Mutating an antibody Fv against a Nitrospira cupin

The target, a cupin type-2 domain-containing protein from Nitrospira: MRDSVATFTEASPMAVFDVGAQLESVRLQDPAQAEKDRTVILLKTESLRLIFRSFSEGASLPTHKAPGPITVQVLDGQIEFTAGTRTTPVRKGEVLALESGVPHSVKALSDSAILITVAVRPESS

The starting Fv, numbered sequentially along each chain: VH: EVKLVESGGDLVKPGGSLKLSCAASGFTFSSNSMSWVRQTPDKRLEWVATIYSRGGYTYYPDSVKGRFTISRDNAKNTLYLQIDSLKSEDTAIYFCARDPSGLAMDYWGQGTSVTVSS VL: DIVMTQSPATLSVTPGDRVSLSCRASQTIFKFLHWYQQKSHESPRLLIKFADTLESGIPSRFSGSGSGSDFTLSINSVEPEDVGVYYCQNDLDDYWTFGGGTKLEIK

Backbone model:
């Protein structure tokens, strides 16, 4: 069951996310189901996004840019991350960080799940 | 019960100025981020300004940056848009919209019409 | 800027038809995509947020799907009241962009 995308309010300045439950949900699905390639937005605020993404082996996120610096934490499996001319594997327990504006792509080397954090910078002055 | 009522739209000459207002009721105004979105005569929608619920943070697209100023008065439950150095391409219906906690624009007002004509 | 492209520009249907409206983003926006409906002489109304979450009060005949760069708004049995223009909106970054709209009409 999908809950609403979280955000911060003055009364609720903290949120806790059970990414283990997200991962377990993917593992308990029929392997032939499309939910193996699942995207869940956990948090959206003015400055922060938190995204859970699962992949079947060989699935990818094609080349794109983020609106700010990102981290990619591998929760399960292994991915291949490409940024510019550099391509590197990233496996369970590892976290990749990438600066704003760098084009990048992801390819799952096995059935995988990642947690993406996007820091979004307001253009305020 | 939620209500957003825009006003202040008018026929103005290029280079002129206008201040739009959006009166809010039926919700806690101070807890909501607010935005202005305009609809040009060709029916395209264009975002033009956002102000966060706590104030102090505003942002704009490049097409209006430096000419448009969003502000709010939480005591009066009113959102404002100051539009300066008006150009013919600013001709549009201007909607205010609430954006609870920055998630999505879940309620839009009826709009106020701005025509810039030489 | 992330460009949102909607197709078709106009869709003429018979009441009871199942229809799909397409929205494509110029890069992945994950599920940071909202759908709006605008009926004649009205303001836009939020239908679907985050690609697939139906807004409260919206009839269940409306649904959204897609992730990444390709999104679909579906109406499983069109009613005459559904006539209007449907817009998608990118919400990934602070530079919000809308598609050009799909006009739905009854033939």
């Amino acid at each position: 069951m999908r809950d609403s995308v979280a955000t911060f309010t003055e009364a609720s300045p903290m949120a806790v996310f059970d990414v283990g439950a997200q991962l377990e949900s993917v593992r308990l699905q029929d392997p032939a189901q499309a939910e193996k390639d699942r995207t869940v937005i956990l948090l959206k605020t003015e400055s922060l996004r938190l995204i859970f993404r699962s992949f079947s082996e060989g699935a990818s996120l094609p080349t794109h840019k983020a609106p700010g610096p990102i981290t990619v934490q591998v929760l399960d499996g292994q991915i291949e991350f490409t940024a510019g001319t550099r391509t590197t594997p990233v496996r369970k327990g590892e976290v990749l960080a990438l600066e704003s504006g760098v084009p990048h792509s992801v390819k799952a080397l096995s059935d995988s799940a990642i947690l993406i954090t996007v820091a979004v910078r307001p253009e305020s002055s | 019960e939620v209500k957003l009522v825009e006003s202040g739209g008018d026929l103005v000459k290029p280079g002129g100025s206008l201040k739009l207002s959006c009166a809010a009721s039926g919700f806690t105004f101070s807890s909501n981020s607010m935005s202005w979105v305009r609809q040009t005569p060709d029916k395209r929608l264009e975002w033009v300004a956002t102000i966060y619920s706590r104030g102090g943070y505003t942002y704009y697209p490049d097409s209006v940056k430096g000419r448009f100023t969003i502000s709010r008065d939480n005591a009066k439950n009113t959102l404002y848009l100051q539009i300066d150095s008006l150009k013919s391409e600013d001709t549009a219906i201007y909607f205010c919209a609430r954006d609870p906690s920055g998630l999505a624009m879940d309620y839009w007002g009826q709009g106020t019409s701005v025509t810039v004509s030489s | 800027d992330i460009v949102m492209t909607q197709s078709p520009a106009t869709l003429s249907v018979t009441p009871g038809d199942r229809v799909s409206l397409s929205c494509r983003a110029s890069q992945t926006i994950f599920k940071f995509l909202h759908w709006y409906q605008q009926k004649s002489h009205e303001s836009p109304r939020l239908l679907i947020k985050f690609a697939d979450t139906l807004e409260s009060g919206i009839p269940s005949r409306f649904s959204g799907s897609g992730s990444g760069s390709d999104f679909t708004l579906s109406i499983n049995s069109v009613e005459p009241e559904d006539v209007g223009v449907y817009y998608c909106q990118n919400d990934l970054d602070d530079y919000w962009t809308f598609g050009g709209g799909t006009k739905l009409e009854i033939k």

All structures here are computed models, and every effect on binding is a prediction, not a measurement.

1. Light-chain F30I was flagged as a possible affinity loss against the starting design. In CDR-L1, the phenylalanine had rested against target T39, I51, L61 and I116, a largely nonpolar patch on the strands. Isoleucine reached only I51. It is also hydrophobic, but its shorter, branched side chain probably could not span the patch. The starting design remained the current lead.

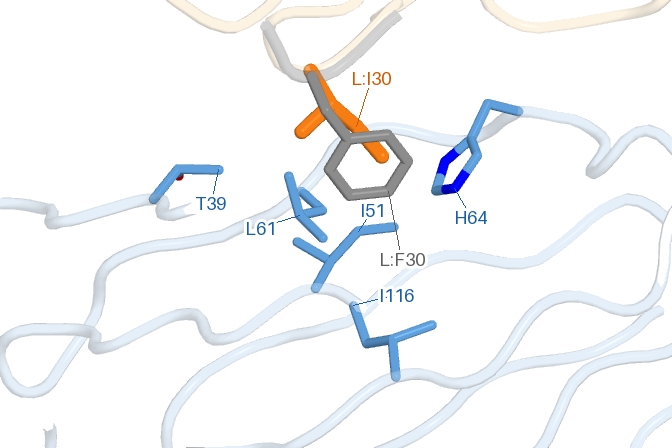
Light-chain F30I near target T39, I51, L61 and I116, with the old side chain in gray, the new one in orange and target residues in blue. Here and below, any dashes link polar atoms that lie close in one sampled model; a bond that most other predictions lack is treated as absent in the text.

2. The variant with heavy-chain S31D and light-chain T53S gained predicted strength over the current lead. Heavy-chain S31, in CDR-H1, had made no stable contact, and the aspartate sat near target E10, a pairing of like charges that would normally be unfavorable. In CDR-L2, the threonine had grazed target R2, and the serine grazed target D3 instead. These contacts did not explain the gain. Both mutations were carried forward.

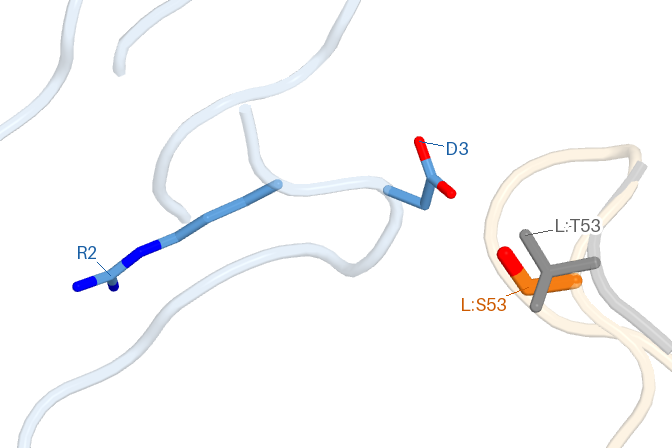
Light-chain T53S beside target R2 and D3.

3. Heavy-chain S53D with light-chain F30I was a large regression in predicted binding. Heavy-chain S53, in CDR-H2, had hydrogen-bonded to target E46 through both backbone and side chain. Aspartate lost those bonds and put one negative charge beside another. Light-chain I30 again touched only target I51, while light-chain K31 and S67 lost contacts with target T39. Because F30I had already cost something alone, both mutations plausibly contributed, and neither was kept.

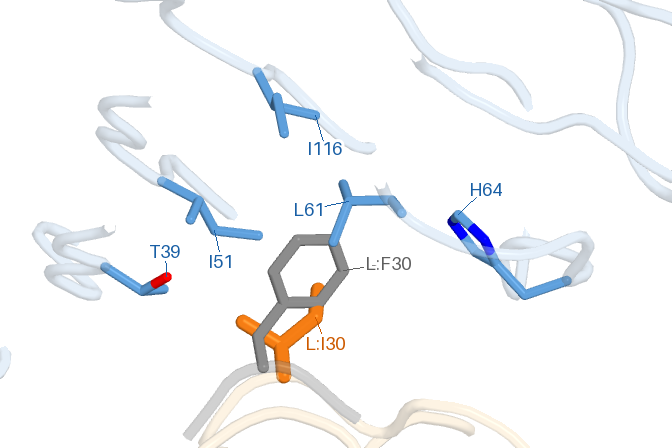
Light-chain F30I with target T39, I51, L61 and I116.

4. Heavy-chain T58R was flagged as probably neutral for affinity. This CDR-H2 threonine had only brushed target E123 and S125, at the end of the chain. Arginine lay against S125 but formed no salt bridge with E123. Contact with a chain terminus, which is often mobile, may be worth little. The current lead stayed in place.

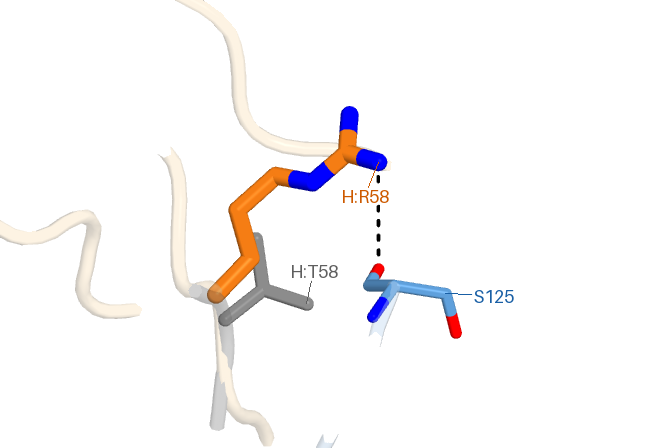
Heavy-chain T58R next to target S125.

5. The variant with heavy-chain D31S and light-chain E55V lost predicted strength against the current lead. Restoring serine removed the like-charge pairing with target E10 and left only a glancing contact. Light-chain position 55, in CDR-L2, had no lasting target contact as either glutamate or valine. Elsewhere, light-chain K31 and S67 lost contacts with target T39. The mutated residues' own contacts offered no clear cause, and the pair was dropped.

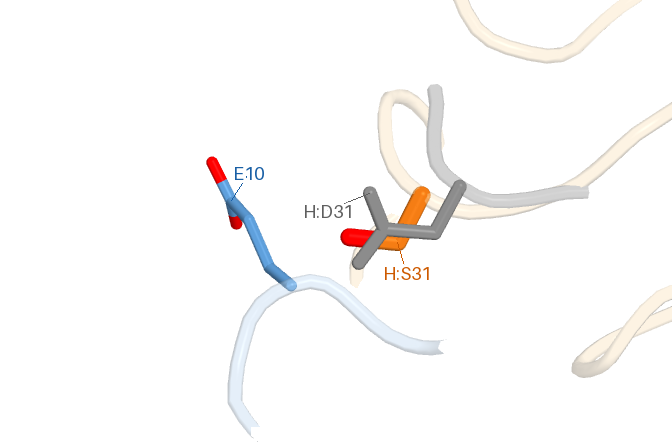
Heavy-chain D31S near target E10.

6. Heavy-chain G102S with light-chain D93L was a regression in modelled binding. In CDR-H3, serine kept the glycine's backbone hydrogen bond to target K44, and also packed against and hydrogen-bonded to target E46. In CDR-L3, leucine lay against target P67 just as aspartate had. The added contacts therefore did not account for the outcome. Glycine permits backbone shapes that serine finds costly, which may have mattered, but neither mutation was tested alone. Both were discarded.

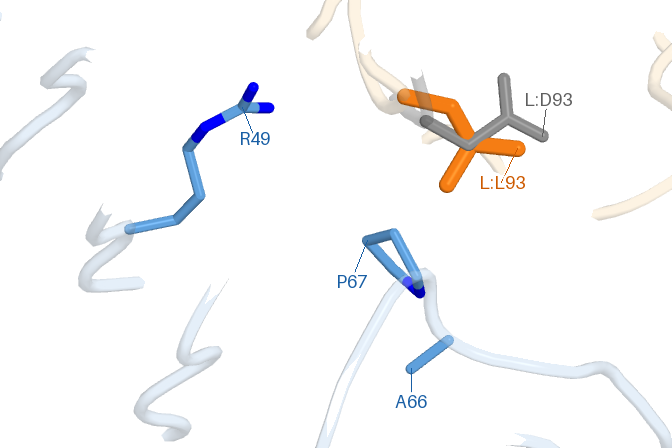
Light-chain D93L with target R49, A66 and P67.

7. Heavy-chain L103M was flagged as likely to leave affinity unchanged. The CDR-H3 leucine had packed against target V5 and T7, and methionine kept both contacts while also reaching target K44. The site seemed to accept either nonpolar side chain, with no evident reward for the extra reach. Leucine was retained.

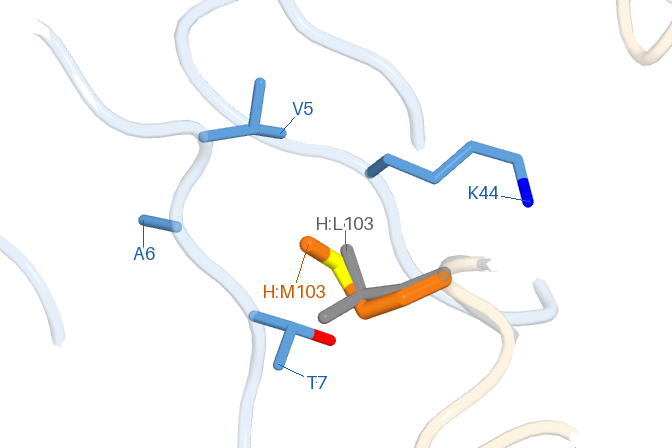
Heavy-chain L103M among target V5, A6, T7 and K44.

8. The light-chain D94N variant gained predicted strength over the current lead. This CDR-L3 aspartate had formed a salt bridge with target R49. Asparagine hydrogen-bonded to R49 and to the backbone of target E46, and light-chain L92 gained contact with target P67. An amide can donate hydrogen bonds as well as accept them, so it may have suited a site bordered by both an arginine and an acidic loop residue better than a carboxylate did. D94N was carried forward.

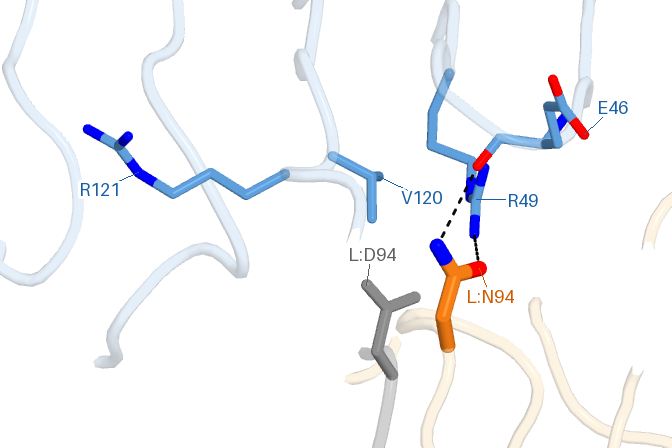
Light-chain D94N with target E46, R49, V120 and R121.

9. Light-chain K31D with light-chain N94D was a regression in predicted binding. In CDR-L1, aspartate still packed against target T39 and I41, but exchanged the lysine's hydrogen bond to the T39 backbone for a salt bridge with target R2. D94 regained its salt bridge with target R49 and gave up the bond to the target E46 backbone. Heavy-chain Y59 lost contact with target P122 and E123, and light-chain L92 with P67, although heavy-chain Y52 picked up P122. Undoing D94N could explain the decline by itself, so the effect of K31D remained uncertain. Neither was kept.

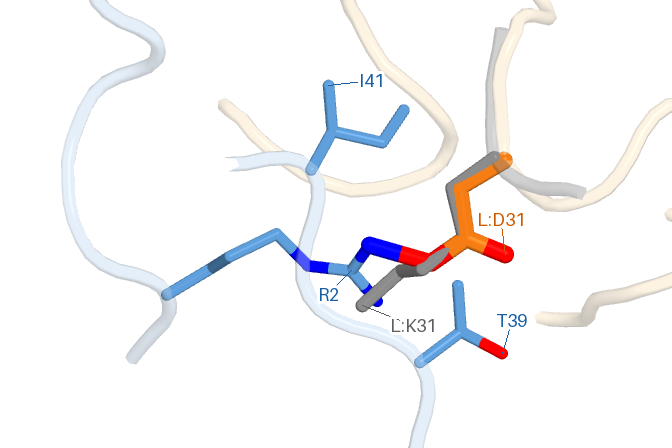
Light-chain K31D near target R2, T39 and I41.

10. Heavy-chain S101G with light-chain L92W was flagged as a possible affinity gain. In CDR-H3, glycine preserved the backbone hydrogen bond to target T7, but lost the serine's packing there and its bond to the target F8 backbone. In CDR-L3, leucine had touched target P67 and made a backbone hydrogen bond to target R49. Tryptophan gave up that bond, spread across target I51, A66, P67 and V118, and hydrogen-bonded to the target K65 backbone. A broad ring with its own hydrogen-bond donor suits such a surface and seemed the likelier cause, though the pairing left this unproven. Both mutations joined the current lead.

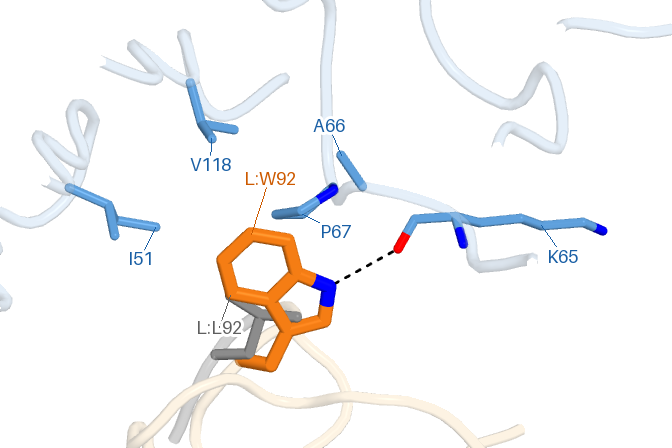
Light-chain L92W against target I51, K65, A66, P67 and V118.

11. The variant with heavy-chain L103F and light-chain F32W lost a great deal of predicted strength. Heavy-chain F103 kept target V5 and T7 and added A6 and K44, including a backbone hydrogen bond to the latter. In CDR-L1, tryptophan touched the same target residues as phenylalanine had: I41, K44, R49 and I51. Although heavy-chain R54 gained a bond to target E46, heavy-chain K65 lost its salt bridge with target E123, and light-chain W92 and D93 lost target V118 and P67, respectively. Two enlarged side chains may have crowded the interface and shifted the Fv. Both were dropped.

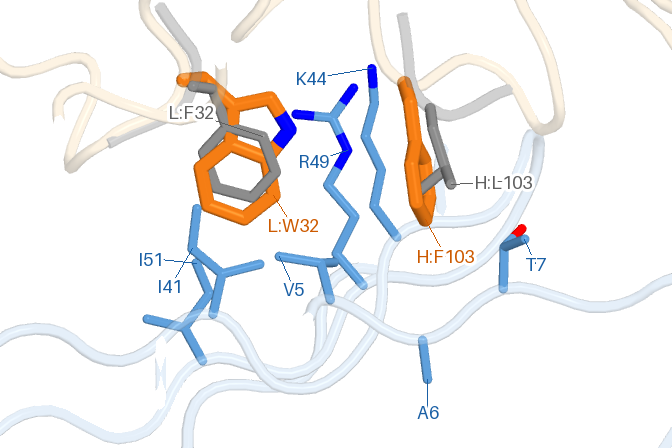
Light-chain F32W and heavy-chain L103F with target V5, T7, I41, K44, R49 and I51.

12. Heavy-chain Y59K with light-chain F32W was a regression in modelled binding. The CDR-H2 tyrosine had lain against target P122 and E123, whereas lysine only skimmed E123, without a salt bridge. Light-chain W32 again found no new partners. Backbone hydrogen bonds appeared to target K44, R49 and E123, but heavy-chain Y52 lost its bond to target E46, and light-chain W92 and D93 again lost target V118 and P67. Removing a ring from against a proline and adding bulk at light-chain 32 could each have hurt. The current lead was unchanged.

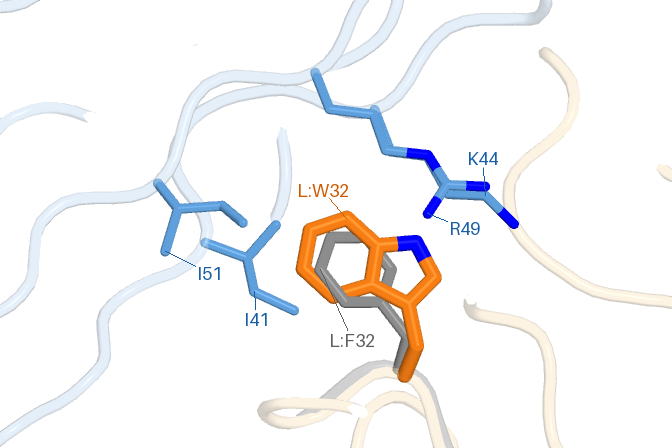
Light-chain F32W among target I41, K44, R49 and I51.

13. Light-chain K31E with light-chain W92L was flagged as a possible large affinity loss. Glutamate kept the lysine's packing against target T39 and I41 and formed a salt bridge with target R2, as did light-chain D52. Leucine recovered the backbone bond to target R49 and still touched P67, but surrendered target I51, A66, V118 and the bond to the K65 backbone. The result fitted an important role for tryptophan, although an acid at light-chain 31 may also have been harmful. Neither mutation was kept.

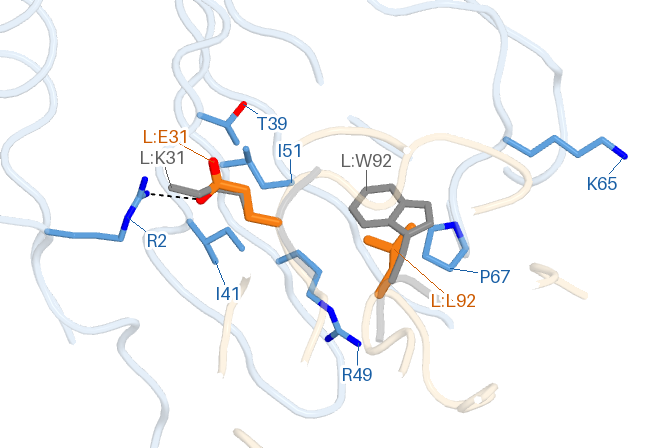
Light-chain W92L and K31E with target R2, T39, I41, R49, I51 and P67.

14. The variant with heavy-chain Y52H and light-chain D93M roughly kept the predicted strength of the current lead. In CDR-H2, histidine still packed against target E46 but lacked the tyrosine's bond to its backbone. Methionine extended the aspartate's contact with target P67 to K65 and A66. Light-chain D91 and W92 gained contacts with target R49, while heavy-chain Y59 lost target E123. Small gains and losses may have cancelled, and the pair was not adopted.

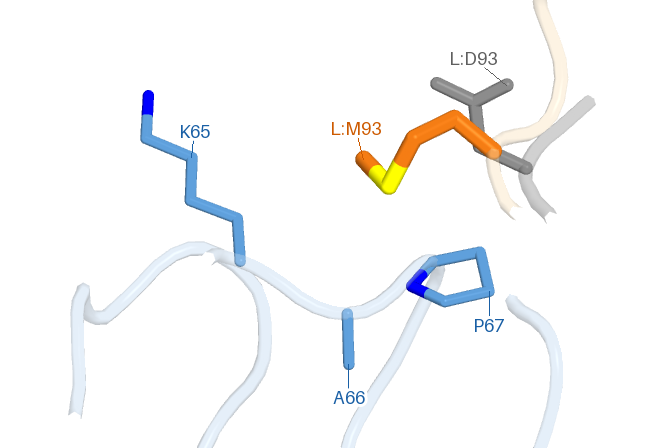
Light-chain D93M along target K65, A66 and P67.

15. Heavy-chain S30N with light-chain F30M brought essentially no change in predicted binding. The CDR-H1 serine had just brushed target E10, and asparagine made no persistent contact. Methionine covered target T39, I51 and I116, missing only L61, so its length probably let it replace phenylalanine better than isoleucine had. Light-chain D91 gained a backbone bond to target R49, while light-chain K31, W92 and D93 lost target I41, V118 and P67, respectively. The last two losses had also accompanied F32W, so they were unlikely to explain those declines alone. The current lead was retained.

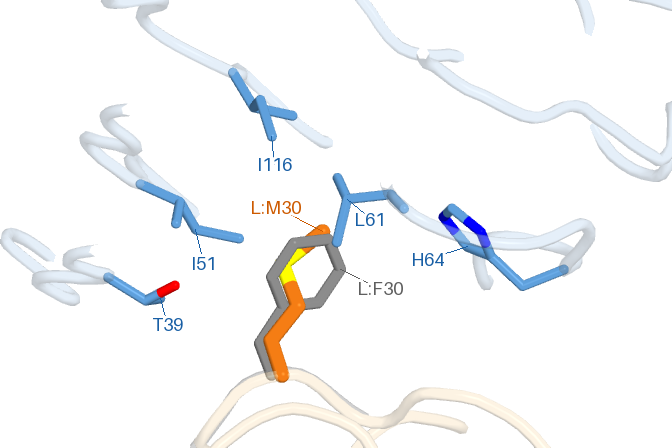
Light-chain F30M with target T39, I51, L61 and I116.

The best design overall was variant 10, carrying heavy-chain S31D and S101G and light-chain T53S, L92W and D94N. Its predicted binding was far better than that of the starting design, and its interface was modelled with confidence.

The final sequence: VH: EVKLVESGGDLVKPGGSLKLSCAASGFTFSDNSMSWVRQTPDKRLEWVATIYSRGGYTYYPDSVKGRFTISRDNAKNTLYLQIDSLKSEDTAIYFCARDPGGLAMDYWGQGTSVTVSS VL: DIVMTQSPATLSVTPGDRVSLSCRASQTIFKFLHWYQQKSHESPRLLIKFADSLESGIPSRFSGSGSGSDFTLSINSVEPEDVGVYYCQNDWDNYWTFGGGTKLEIK

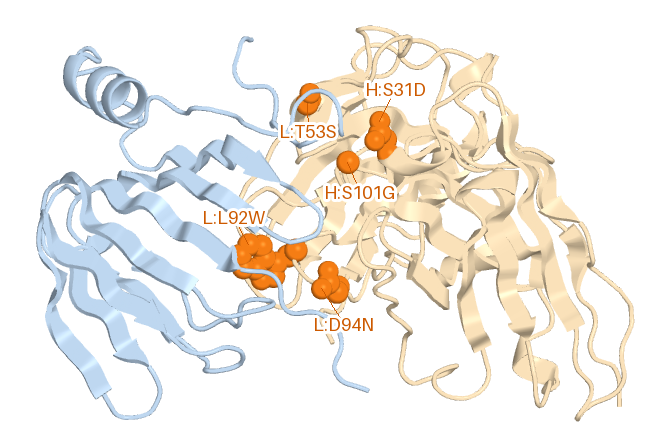
The whole final complex, with the target in pale blue, the binder in pale orange and side chains that differ from the start as orange spheres.

Against this target, the predictions favored broad nonpolar coverage from the light chain. Light-chain 30 needed reach across target T39, I51 and I116, which phenylalanine supplied and methionine apparently matched. Light-chain F32 and F50 covered target I41 and K44, with D91 pairing with that lysine, and W92 linked target I51 and V118 to the loop around P67. Asparagine was preferred to aspartate at light-chain 94, although its hydrogen bonds were not evident in the final model.

On the heavy chain, the favored designs held target E46 with neutral hydrogen-bonding residues (S33, Y52 and S53), and laid Y57 and Y59 against target P122, with K65 pairing with target E123. Glycines at heavy-chain 101 and 102 made backbone bonds to target T7 and K44, and leucine or methionine at 103 covered target V5 and T7.

The clearest change to avoid was isoleucine at light-chain 30. With less certainty, since they came in pairs, the predictions also disfavored acids at heavy-chain 53 and light-chain 31, larger rings at light-chain 32 and heavy-chain 103, and loss of the rings at heavy-chain 59 and light-chain 92. New salt bridges to target R2 never accompanied a predicted gain.